The starting design is a nanobody of 113 residues that meets its target, an Immunity protein 35 domain-containing protein from Bacteroidota, mainly through CDR2.

Target sequence: MITVEQARDIALAELARALPKYDFVLLDDETVTMPYGWIFWYNTRKYLETGDIMASTPGNAPFVVERSDGRIHYLPTGVPFPEALRKVERIIEAR

Starting nanobody sequence: QVQLVESGGGLVQPGRSLRLSCAASGYDFRFISMAWYRQAPGKQRELVASILRKGRTAYADSVKGRFTISRDNGKNTVYLQMNSLKPEDTAVYYCNVEDYDYWGQGTQVTVSS

Backbone model:
Amino acid sequence: MITVEQARDIALAELARALPKYDFVLLDDETVTMPYGWIFWYNTRKYLETGDIMASTPGNAPFVVERSDGRIHYLPTGVPFPEALRKVERIIEAR
Amino acid sequence: QVQLVESGGGLVQPGRSLRLSCAASGYDFRFISMAWYRQAPGKQRELVASILRKGRTAYADSVKGRFTISRDNGKNTVYLQMNSLKPEDTAVYYCNVEDYDYWGQGTQVTVSS
């Protein structure tokens, strides 16, 4: 089991590792806590700091960090969010 | 099936106010960001205001201080309060799930003396 602080550190490391093209930051006030983990959203630092709608990037896939072991699951972006989330939940349930 | 229905548009004089509504269905509203866009004739659709799942808002510079986006998750509805309307605000207004490609018919806002 991991803490929300550990999950946030994992999420920050993931942004730095996988998505370095933009200066992405977590939108901490948007993080959703679930029994199985945390769903993280992110956008550019400029968007977060300024509220400049033009600094926002489209198509940012949110991701889950699992509570049990910190495994990361990105939500698919080509489908409605409830369906995307359900797909990830099925994977987690099967573990 | 995802559905978005805009309403509240109309013809108003400069300086007046309108409130647009966007009723959404087929979503778990806890998890989605919503936005208002507008498209004037001959122009590209532009993002006007956004509201994230937990209430963070952002605005285009042209509407800051005049427009307010809000949401009522109990009614699956997003609002755009438009004050101090100007002729430049004339457009068809669309609501949308931010970063998701579903568009309704929109609602026409015309600001003219």

No experimental measurements enter this account: the structures and the effects on binding are all computational predictions. Residues are numbered sequentially along each chain, with no antibody numbering scheme.

In CDR2, Leu52, Arg53 and Lys54 gather around the target's Glu30. Arg53 forms a salt bridge with it and rests on the target's Trp41, while Arg56 pairs with the target's Asp29. Ala58 and framework Leu47 lie against the target's Ile53. Elsewhere, Phe31 of CDR1 covers the target's Val32, Met34 and Phe81, and Tyr100 of CDR3 and framework Val2 meet its Pro80. Every mutation is made in the nanobody, and each mutant is compared with the incumbent, the best design up to that point.

The first mutant combines Gly26 to Asp in CDR1 with Gly55 to Gln in CDR2. Gly26 has no lasting contact with the target, and Gly55 only grazes the target's Glu30. On evaluation, this mutant is predicted to bind more weakly than the incumbent, and it is set aside. It has no reliable modelled position on the target. Glycine permits backbone angles that other residues resist, so either replacement could distort its loop.

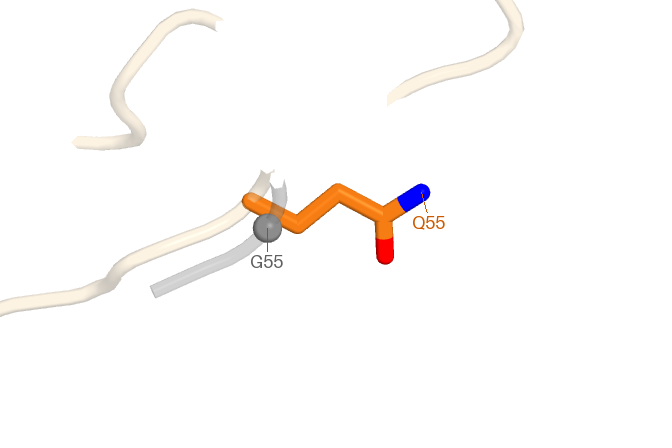
Gly55 to Gln, with no target residue near enough to draw; in the close-ups, old side chains are gray, new ones orange and target residues blue. Only one of the repeated predictions is pictured each time, with dashes for its possible hydrogen bonds; the text goes by what most predictions agree on, which may be fewer bonds.

Next, Ser50 to Trp accompanies Leu52 to Phe. Ser50 brushes the target's Tyr47 and Ile53, and Leu52 lies against its Glu30. The calculations indicate that the pair disfavors complex formation, so the starting design remains the incumbent. No dependable pose emerges. Two added aromatic side chains may crowd this face of CDR2, though their effects cannot be separated.

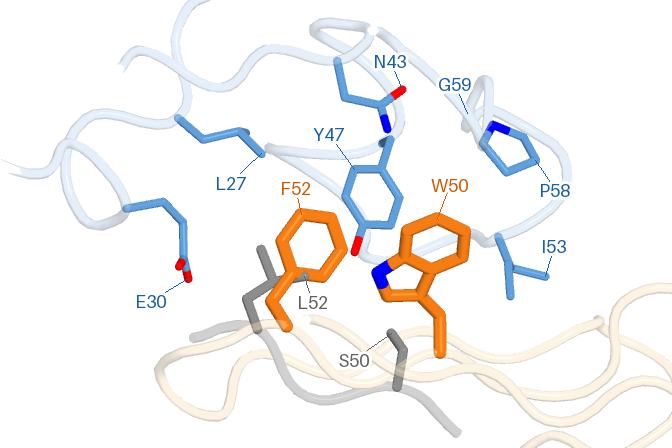
Ser50 to Trp and Leu52 to Phe, with target residues including Leu27, Glu30, Tyr47 and Ile53.

Leu52 to Met changes only the residue lying against the target's Glu30. After this mutation, the nanobody is predicted to hold the target more tightly, and the mutant becomes the incumbent. Met52 keeps that contact and also reaches the target's Leu27 and Trp41. The backbones of the nanobody's Gly55 and Arg56 gain hydrogen bonds to target Glu30, and Arg56 now touches target Leu27, although Phe31 loses target Val32. Methionine's longer, unbranched side chain probably reaches hydrophobic surface that leucine misses, helping the loop settle.

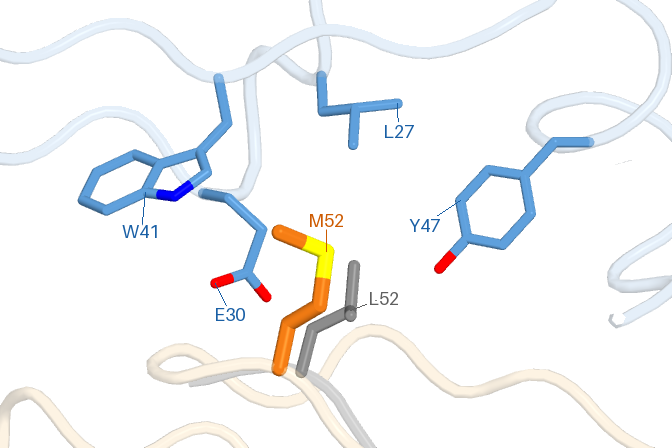
Leu52 to Met, beside the target's Leu27, Glu30, Trp41 and Tyr47.

The next mutant carries Arg53 to His and Tyr59 to Gln. In the incumbent, Arg53 rests on the target's Trp41 and hydrogen-bonds through its backbone to target Glu30. Tyr59 pairs backbone to backbone with the target's Gly51 and Ile53. The mutations leave the nanobody binding more tightly in the prediction, and both are carried forward. His53 retains the arginine's contacts and adds a side-chain hydrogen bond to the backbone of target Glu30, while Gln59 preserves the backbone pairing. The new bond is a plausible source of the gain, but this mutant alone cannot assign the credit.

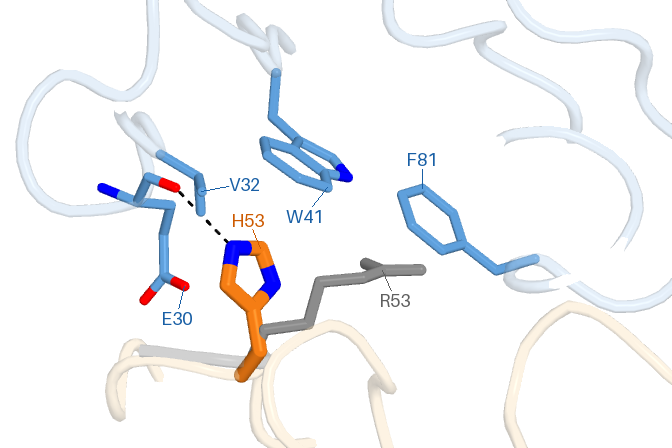
Arg53 to His, among the target's Glu30, Val32, Trp41 and Phe81.

Met52 to Leu and His53 to Arg together restore two original residues. Met52 spans the target's Leu27, Glu30 and Trp41, and His53 bonds to that glutamate and leans on the same tryptophan. When binding is computed, the double reversion hurts it badly and is discarded. The model can no longer place the nanobody with confidence, plausibly because the methionine's reach and the histidine's extra bond are removed together.

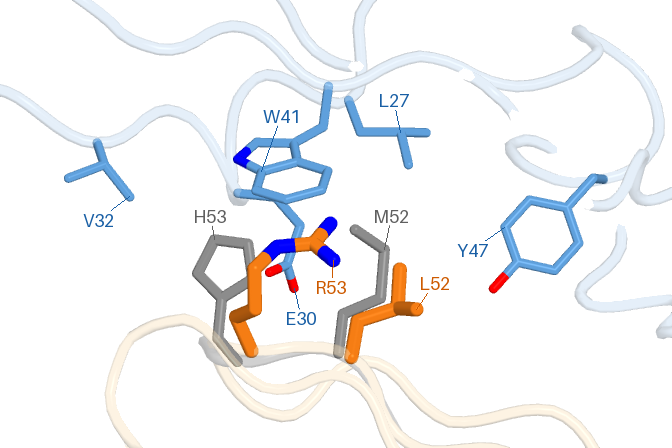
Met52 to Leu and His53 to Arg, with the target's Leu27, Glu30, Val32, Trp41 and Tyr47.

His53 to Arg is then made alone, again replacing the ring that bonds to the target's Glu30 and touches its Trp41. This mutant is predicted to bind far more weakly than the incumbent, which keeps its histidine. Arg53 maintains the main-chain bond and the tryptophan contact, but the side-chain bond to the target's backbone disappears, and the nanobody's Ala58 loses target Gly51. This isolates the value of His53. A compact ring that positions a hydrogen bond seems to suit the site better than a long cation, even beside a glutamate.

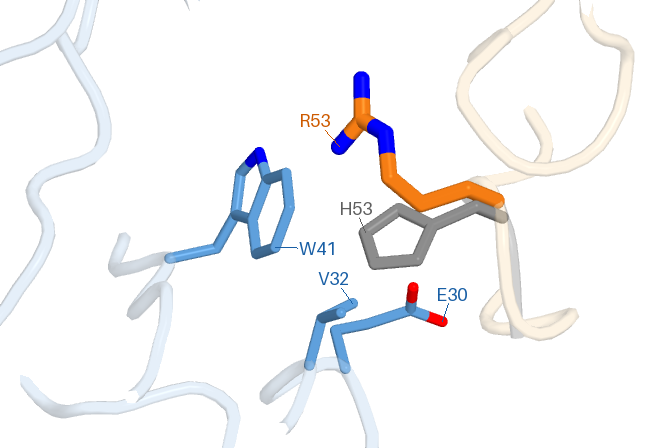
His53 to Arg, near the target's Glu30, Val32 and Trp41.

Gln59 to Arg alters a residue that engages the target's Gly51 and Ile53 through backbone alone. Our calculations indicate that the mutation favors complex formation, and it joins the incumbent. Arg59 keeps the pairing and adds side-chain hydrogen bonds to the backbone of the target's Thr50 and Gly51. The nanobody's Lys64 gives up its bond to that threonine, and Arg56 leaves target Tyr47. Thr50 lies at the end of a target helix, where exposed carbonyl oxygens are likely to welcome arginine's positively charged donor group.

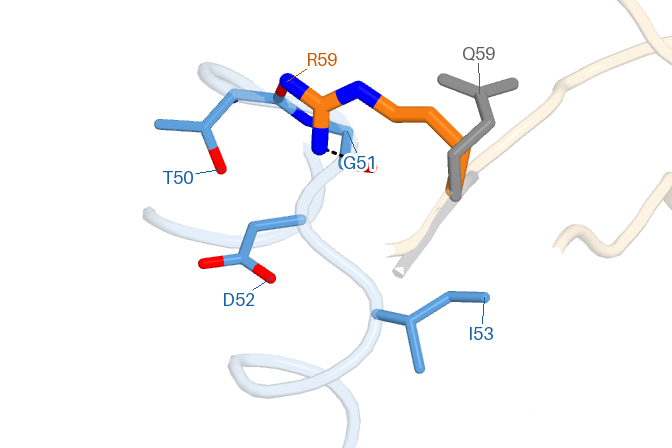
Gln59 to Arg, alongside the target's Thr50, Gly51, Asp52 and Ile53.

Ser50 to Ala is now paired with Arg56 to Phe. Ser50 scarcely meets the target's Ile53. Arg56 touches the target's Leu27, forms a salt bridge with its Asp29, and both packs against and bonds by backbone to its Glu30. With these mutations, the nanobody is expected to hold on more tightly, and this mutant takes over as incumbent. Ala50 makes no persistent contact, and Ala58 loses target Ile53. Phe56 gives up the salt bridge and the leucine contact, keeps its hold on target Glu30, and lies against the target's Tyr47 and Leu48. Covering that hydrophobic patch may be worth more than an exposed ion pair, although Ala50 could also contribute.

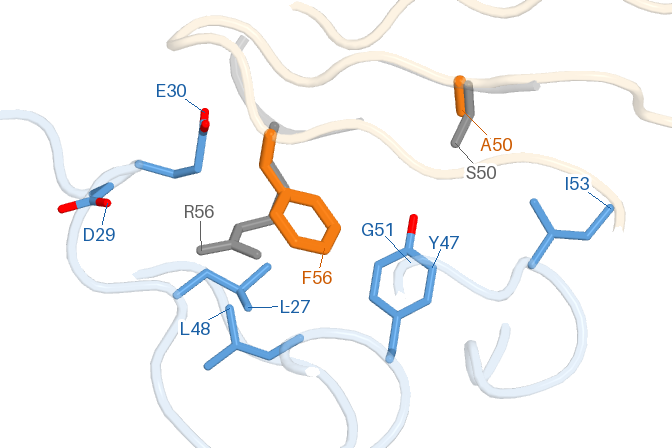
Ser50 to Ala and Arg56 to Phe, with target residues including Asp29, Glu30, Tyr47, Leu48 and Ile53.

Phe31 to Thr and Phe56 to Ser replace two aromatic rings with small polar groups. Phe31 sits on the target's Val32, Met34 and Phe81, and Phe56 on its Glu30, Tyr47 and Leu48. By the model's estimate, the pair leaves the nanobody binding much less tightly, and both phenylalanines stay. No convincing complex is found. Uncovering two separate hydrophobic patches is the likely cause, with the share of each unknown.

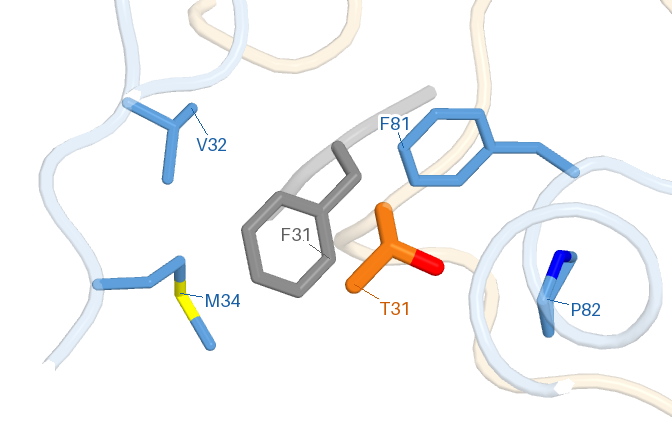
Phe31 to Thr, facing the target's Val32, Met34, Phe81 and Pro82.

Tyr27 to Ala removes a CDR1 ring that, in the incumbent, touches the target's Pro82. Binding is computed to be neither helped nor hurt to any clear degree, so the incumbent stands. Ala27 has no regular partner, but the nanobody's Tyr100 picks up the proline. The original contact may be worth little, or Tyr100 may compensate for it.

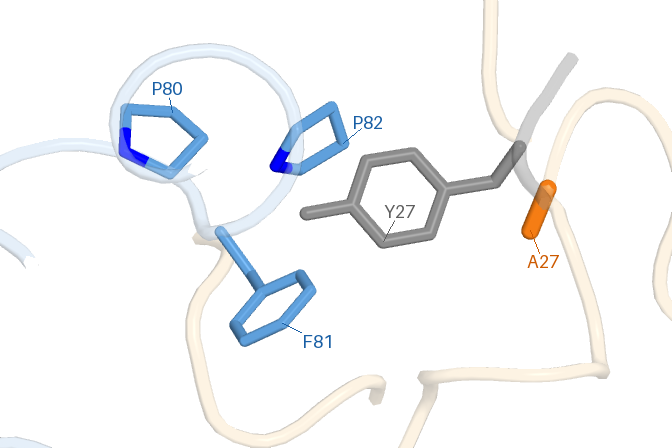
Tyr27 to Ala, near the target's Pro80, Phe81 and Pro82.

Lys54 to His returns to CDR2. The lysine lies along the target's Asp29 and Glu30, bonds through its backbone to that glutamate, and donates a side-chain hydrogen bond to the backbone of target Thr31. This mutant is predicted to bind far more weakly than the incumbent and is dropped. Its placement on the target is uncertain. Histidine is shorter and mostly uncharged, so it probably supplies neither lysine's reach nor its attraction to the acidic surroundings.

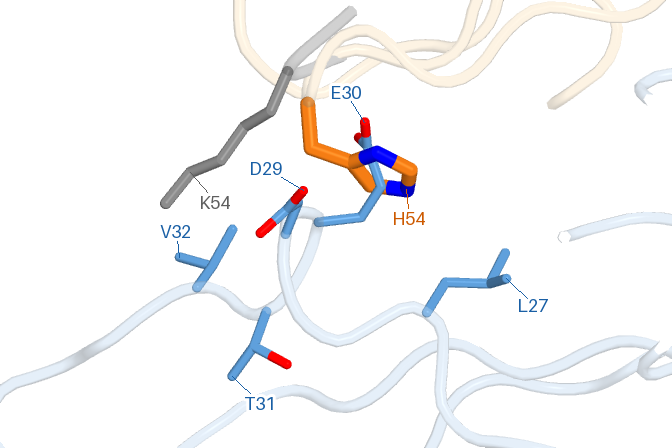
Lys54 to His, laid onto the incumbent's pose beside the target's Leu27, Asp29, Glu30, Thr31 and Val32.

Ile32 to Phe in CDR1 comes with Tyr100 to Ala in CDR3. Ile32 has no consistent target contact, while Tyr100 rests on the target's Pro80. The calculations indicate that these mutations strongly disfavor complex formation, and neither is retained. Neither new residue engages the target steadily. Losing the packing of an aromatic ring on proline could explain the result, but Phe32 might also disturb CDR1 from within.

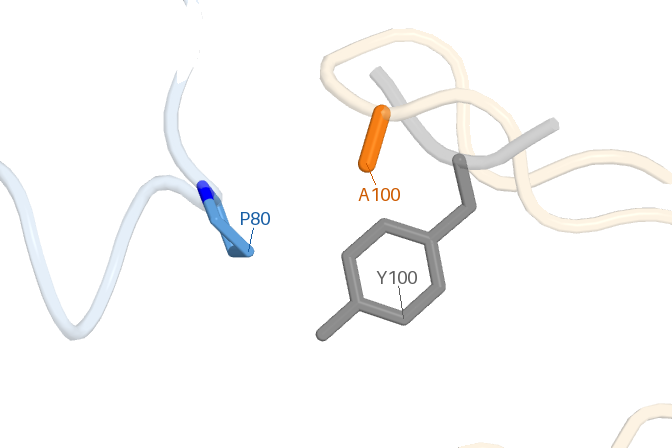
Tyr100 to Ala, opposite the target's Pro80.

Another mutant joins Met52 to Trp with Arg59 to Ser. Met52 fits against the target's Leu27, Glu30 and Trp41. Arg59 pairs with the backbone of the target's Gly51 and Ile53, and its side chain also bonds to that glycine. After these changes, the modelled hold on the target is much looser, and the incumbent is unchanged. The mutant finds no well-defined pose. Tryptophan may be too bulky for the methionine's space, and serine is probably too short to replace arginine's bond. Either could be responsible.

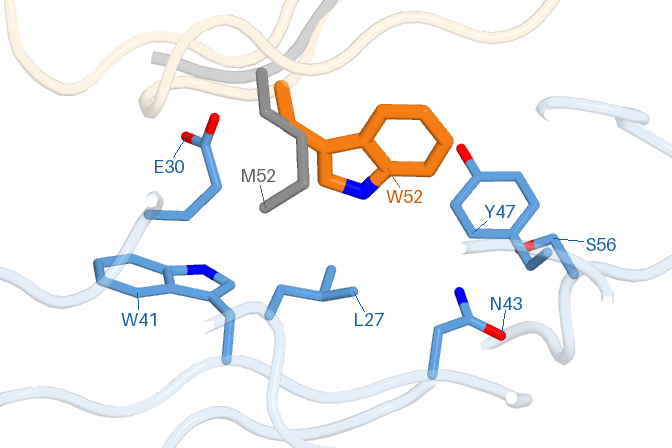
Met52 to Trp, laid onto the incumbent's pose among target residues including Leu27, Glu30, Trp41 and Tyr47.

Gly55 to Ser and Ala58 to Val enlarge two small CDR2 residues. The backbone of Gly55 bonds to the target's Glu30, and Ala58 nestles against its Tyr47 and Gly51. The prediction is that they leave the nanobody binding far less tightly, so both are declined. The resulting pose is too uncertain to interpret. Serine may strain a turn that prefers glycine, or branched valine may push the surfaces apart. Gly55 has been replaced only in double mutants, so its own role remains an inference.

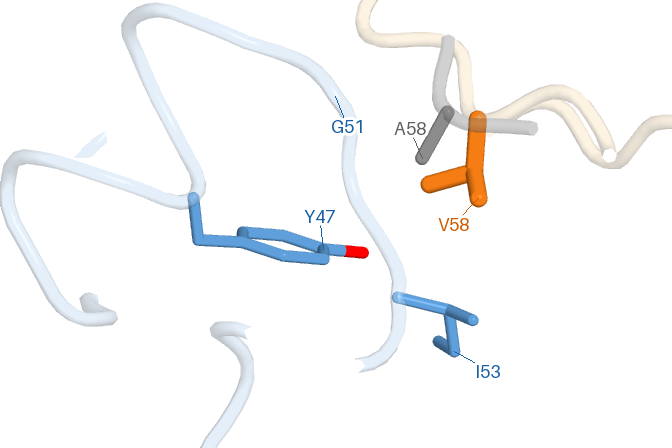
Ala58 to Val, next to the target's Tyr47, Gly51 and Ile53.

Phe56 to Ile and Arg59 to Lys preserve hydrophobicity and charge, respectively. Phe56 contacts the target's Glu30, Tyr47 and Leu48, while Arg59 bonds to the backbone of its Gly51 and Ile53. In the calculated comparison, the pair hurts binding greatly, and the incumbent holds. Ile56 stays on target Glu30 and touches target Leu27, but misses the tyrosine and its neighboring leucine. Lys59 keeps only the backbone pairing. The nanobody's His53 also loses its packing on target Glu30, and Ala58 replaces Ala60 against target Ile53. Shape appears to matter beyond chemical class, at one or both positions.

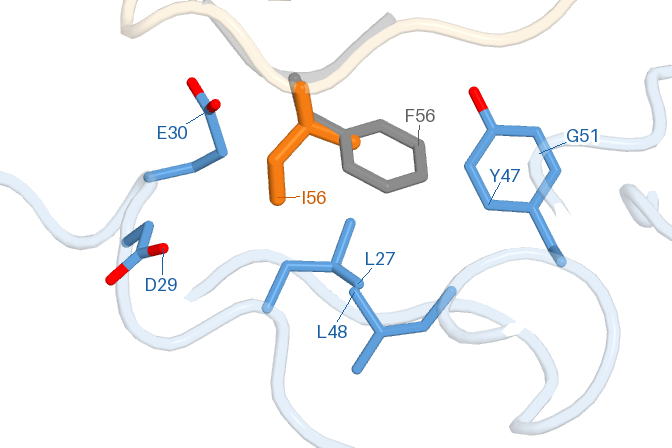
Phe56 to Ile, with target residues including Leu27, Glu30, Tyr47 and Leu48.

Tyr27 to Phe is combined with Asp99 to Thr in CDR3. Tyr27 touches the target's Pro82, and Asp99 has no stable partner on the target. This mutant is predicted to bind about as strongly as the incumbent and does not replace it. Phe27 leaves the proline, which the nanobody's Tyr100 again takes up, and Thr99 meets the target's Phe81. Contacts at this edge seem able to shift with little net effect.

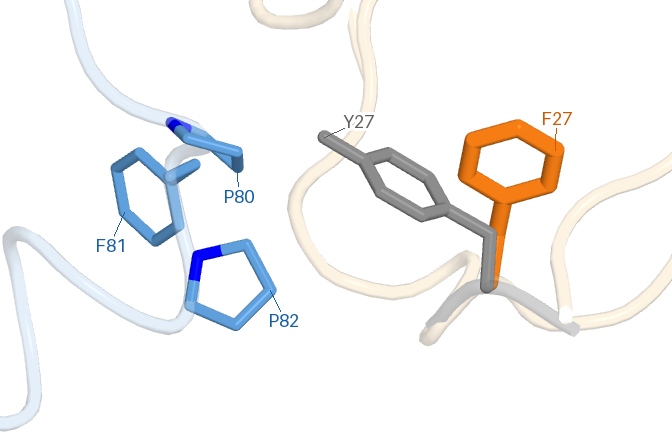
Tyr27 to Phe, beside the target's Pro80, Phe81 and Pro82.

Ala58 to Pro changes the small residue tucked against the target's Tyr47 and Gly51. Our calculations indicate that it heavily disfavors complex formation, and alanine is kept. No trustworthy arrangement of the two proteins results. Proline adds bulk, restricts the backbone and removes an amide hydrogen, any of which could upset the strand just where the nanobody's Arg59 pairs with the target.

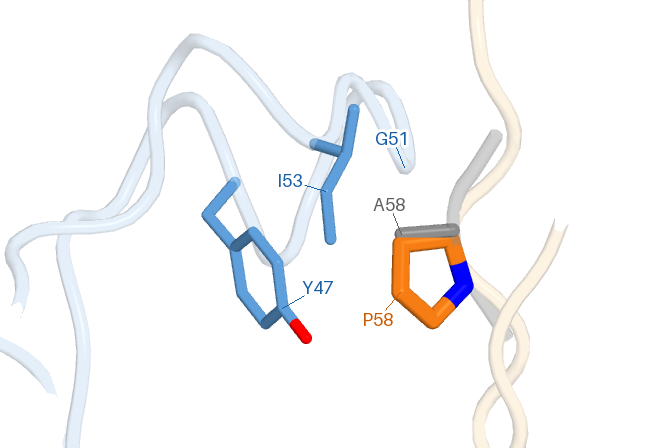
Ala58 to Pro, against the target's Tyr47, Gly51 and Ile53.

Met52 to Asn puts an amide in place of the side chain that spans the target's Leu27, Glu30 and Trp41. After this mutation, the nanobody is predicted to hold on far more loosely, and Met52 stays. The model settles on no clear binding mode. A short, polar residue probably cannot cover the hydrophobic surface that methionine reaches.

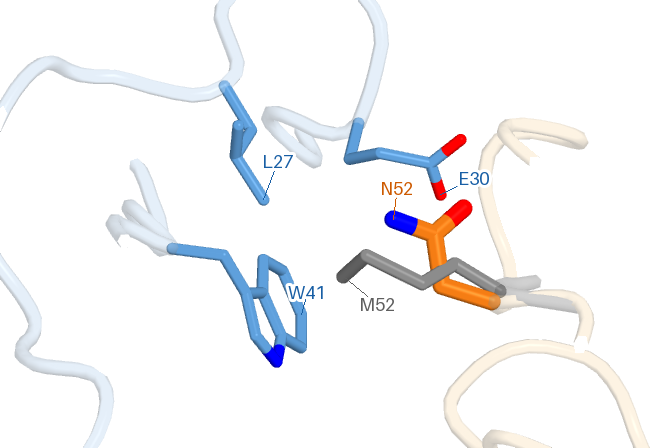
Met52 to Asn, laid onto the incumbent's pose near the target's Leu27, Glu30 and Trp41.

The best design overall is therefore the incumbent established by Ser50 to Ala and Arg56 to Phe, which also carries Leu52 to Met, Arg53 to His and, by way of glutamine, Tyr59 to Arg. Its interface is modelled with confidence, and it is predicted to bind far better than the starting design.

Final nanobody sequence: QVQLVESGGGLVQPGRSLRLSCAASGYDFRFISMAWYRQAPGKQRELVAAIMHKGFTARADSVKGRFTISRDNGKNTVYLQMNSLKPEDTAVYYCNVEDYDYWGQGTQVTVSS

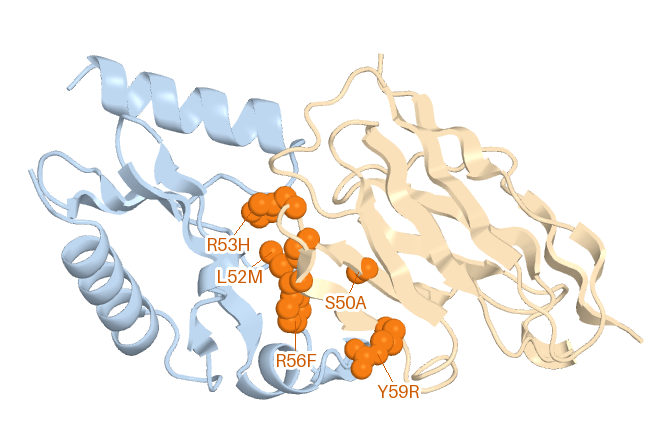
The whole final complex, with the target pale blue, the nanobody pale orange and the side chains that differ from the start shown as orange spheres.

For this target, the predictions favor a CDR2 that wraps the target's Glu30 in backbone hydrogen bonds from nanobody positions 53 to 56. Single mutations give the firmest guidance on side chains. Position 52 prefers flexible, hydrophobic methionine, reaching the target's Leu27 and Trp41. Position 53 prefers histidine and position 54 lysine, each bonding to the target's backbone. Position 58 suits a small alanine, and position 59 an arginine that adds its own bond to the backbone pairing at the target's Gly51 and Ile53.

Double mutants suggest, less conclusively, keeping Gly55 and three aromatic residues: Phe56 on the target's Tyr47 and Leu48, Phe31 on its Val32, Met34 and Phe81, and Tyr100 on its Pro80. Nanobody positions 27 and 99 appear tolerant of the changes tried. The predictions argue against large rings at 50 and 52, a short polar residue at 52, proline or added bulk at 58, and stripping the aromatic contacts. Nor do they reward positive charge everywhere on this acidic surface: the favored design gives up both starting salt bridges and has hydrophobic packing and well-placed hydrogen bonds in their stead.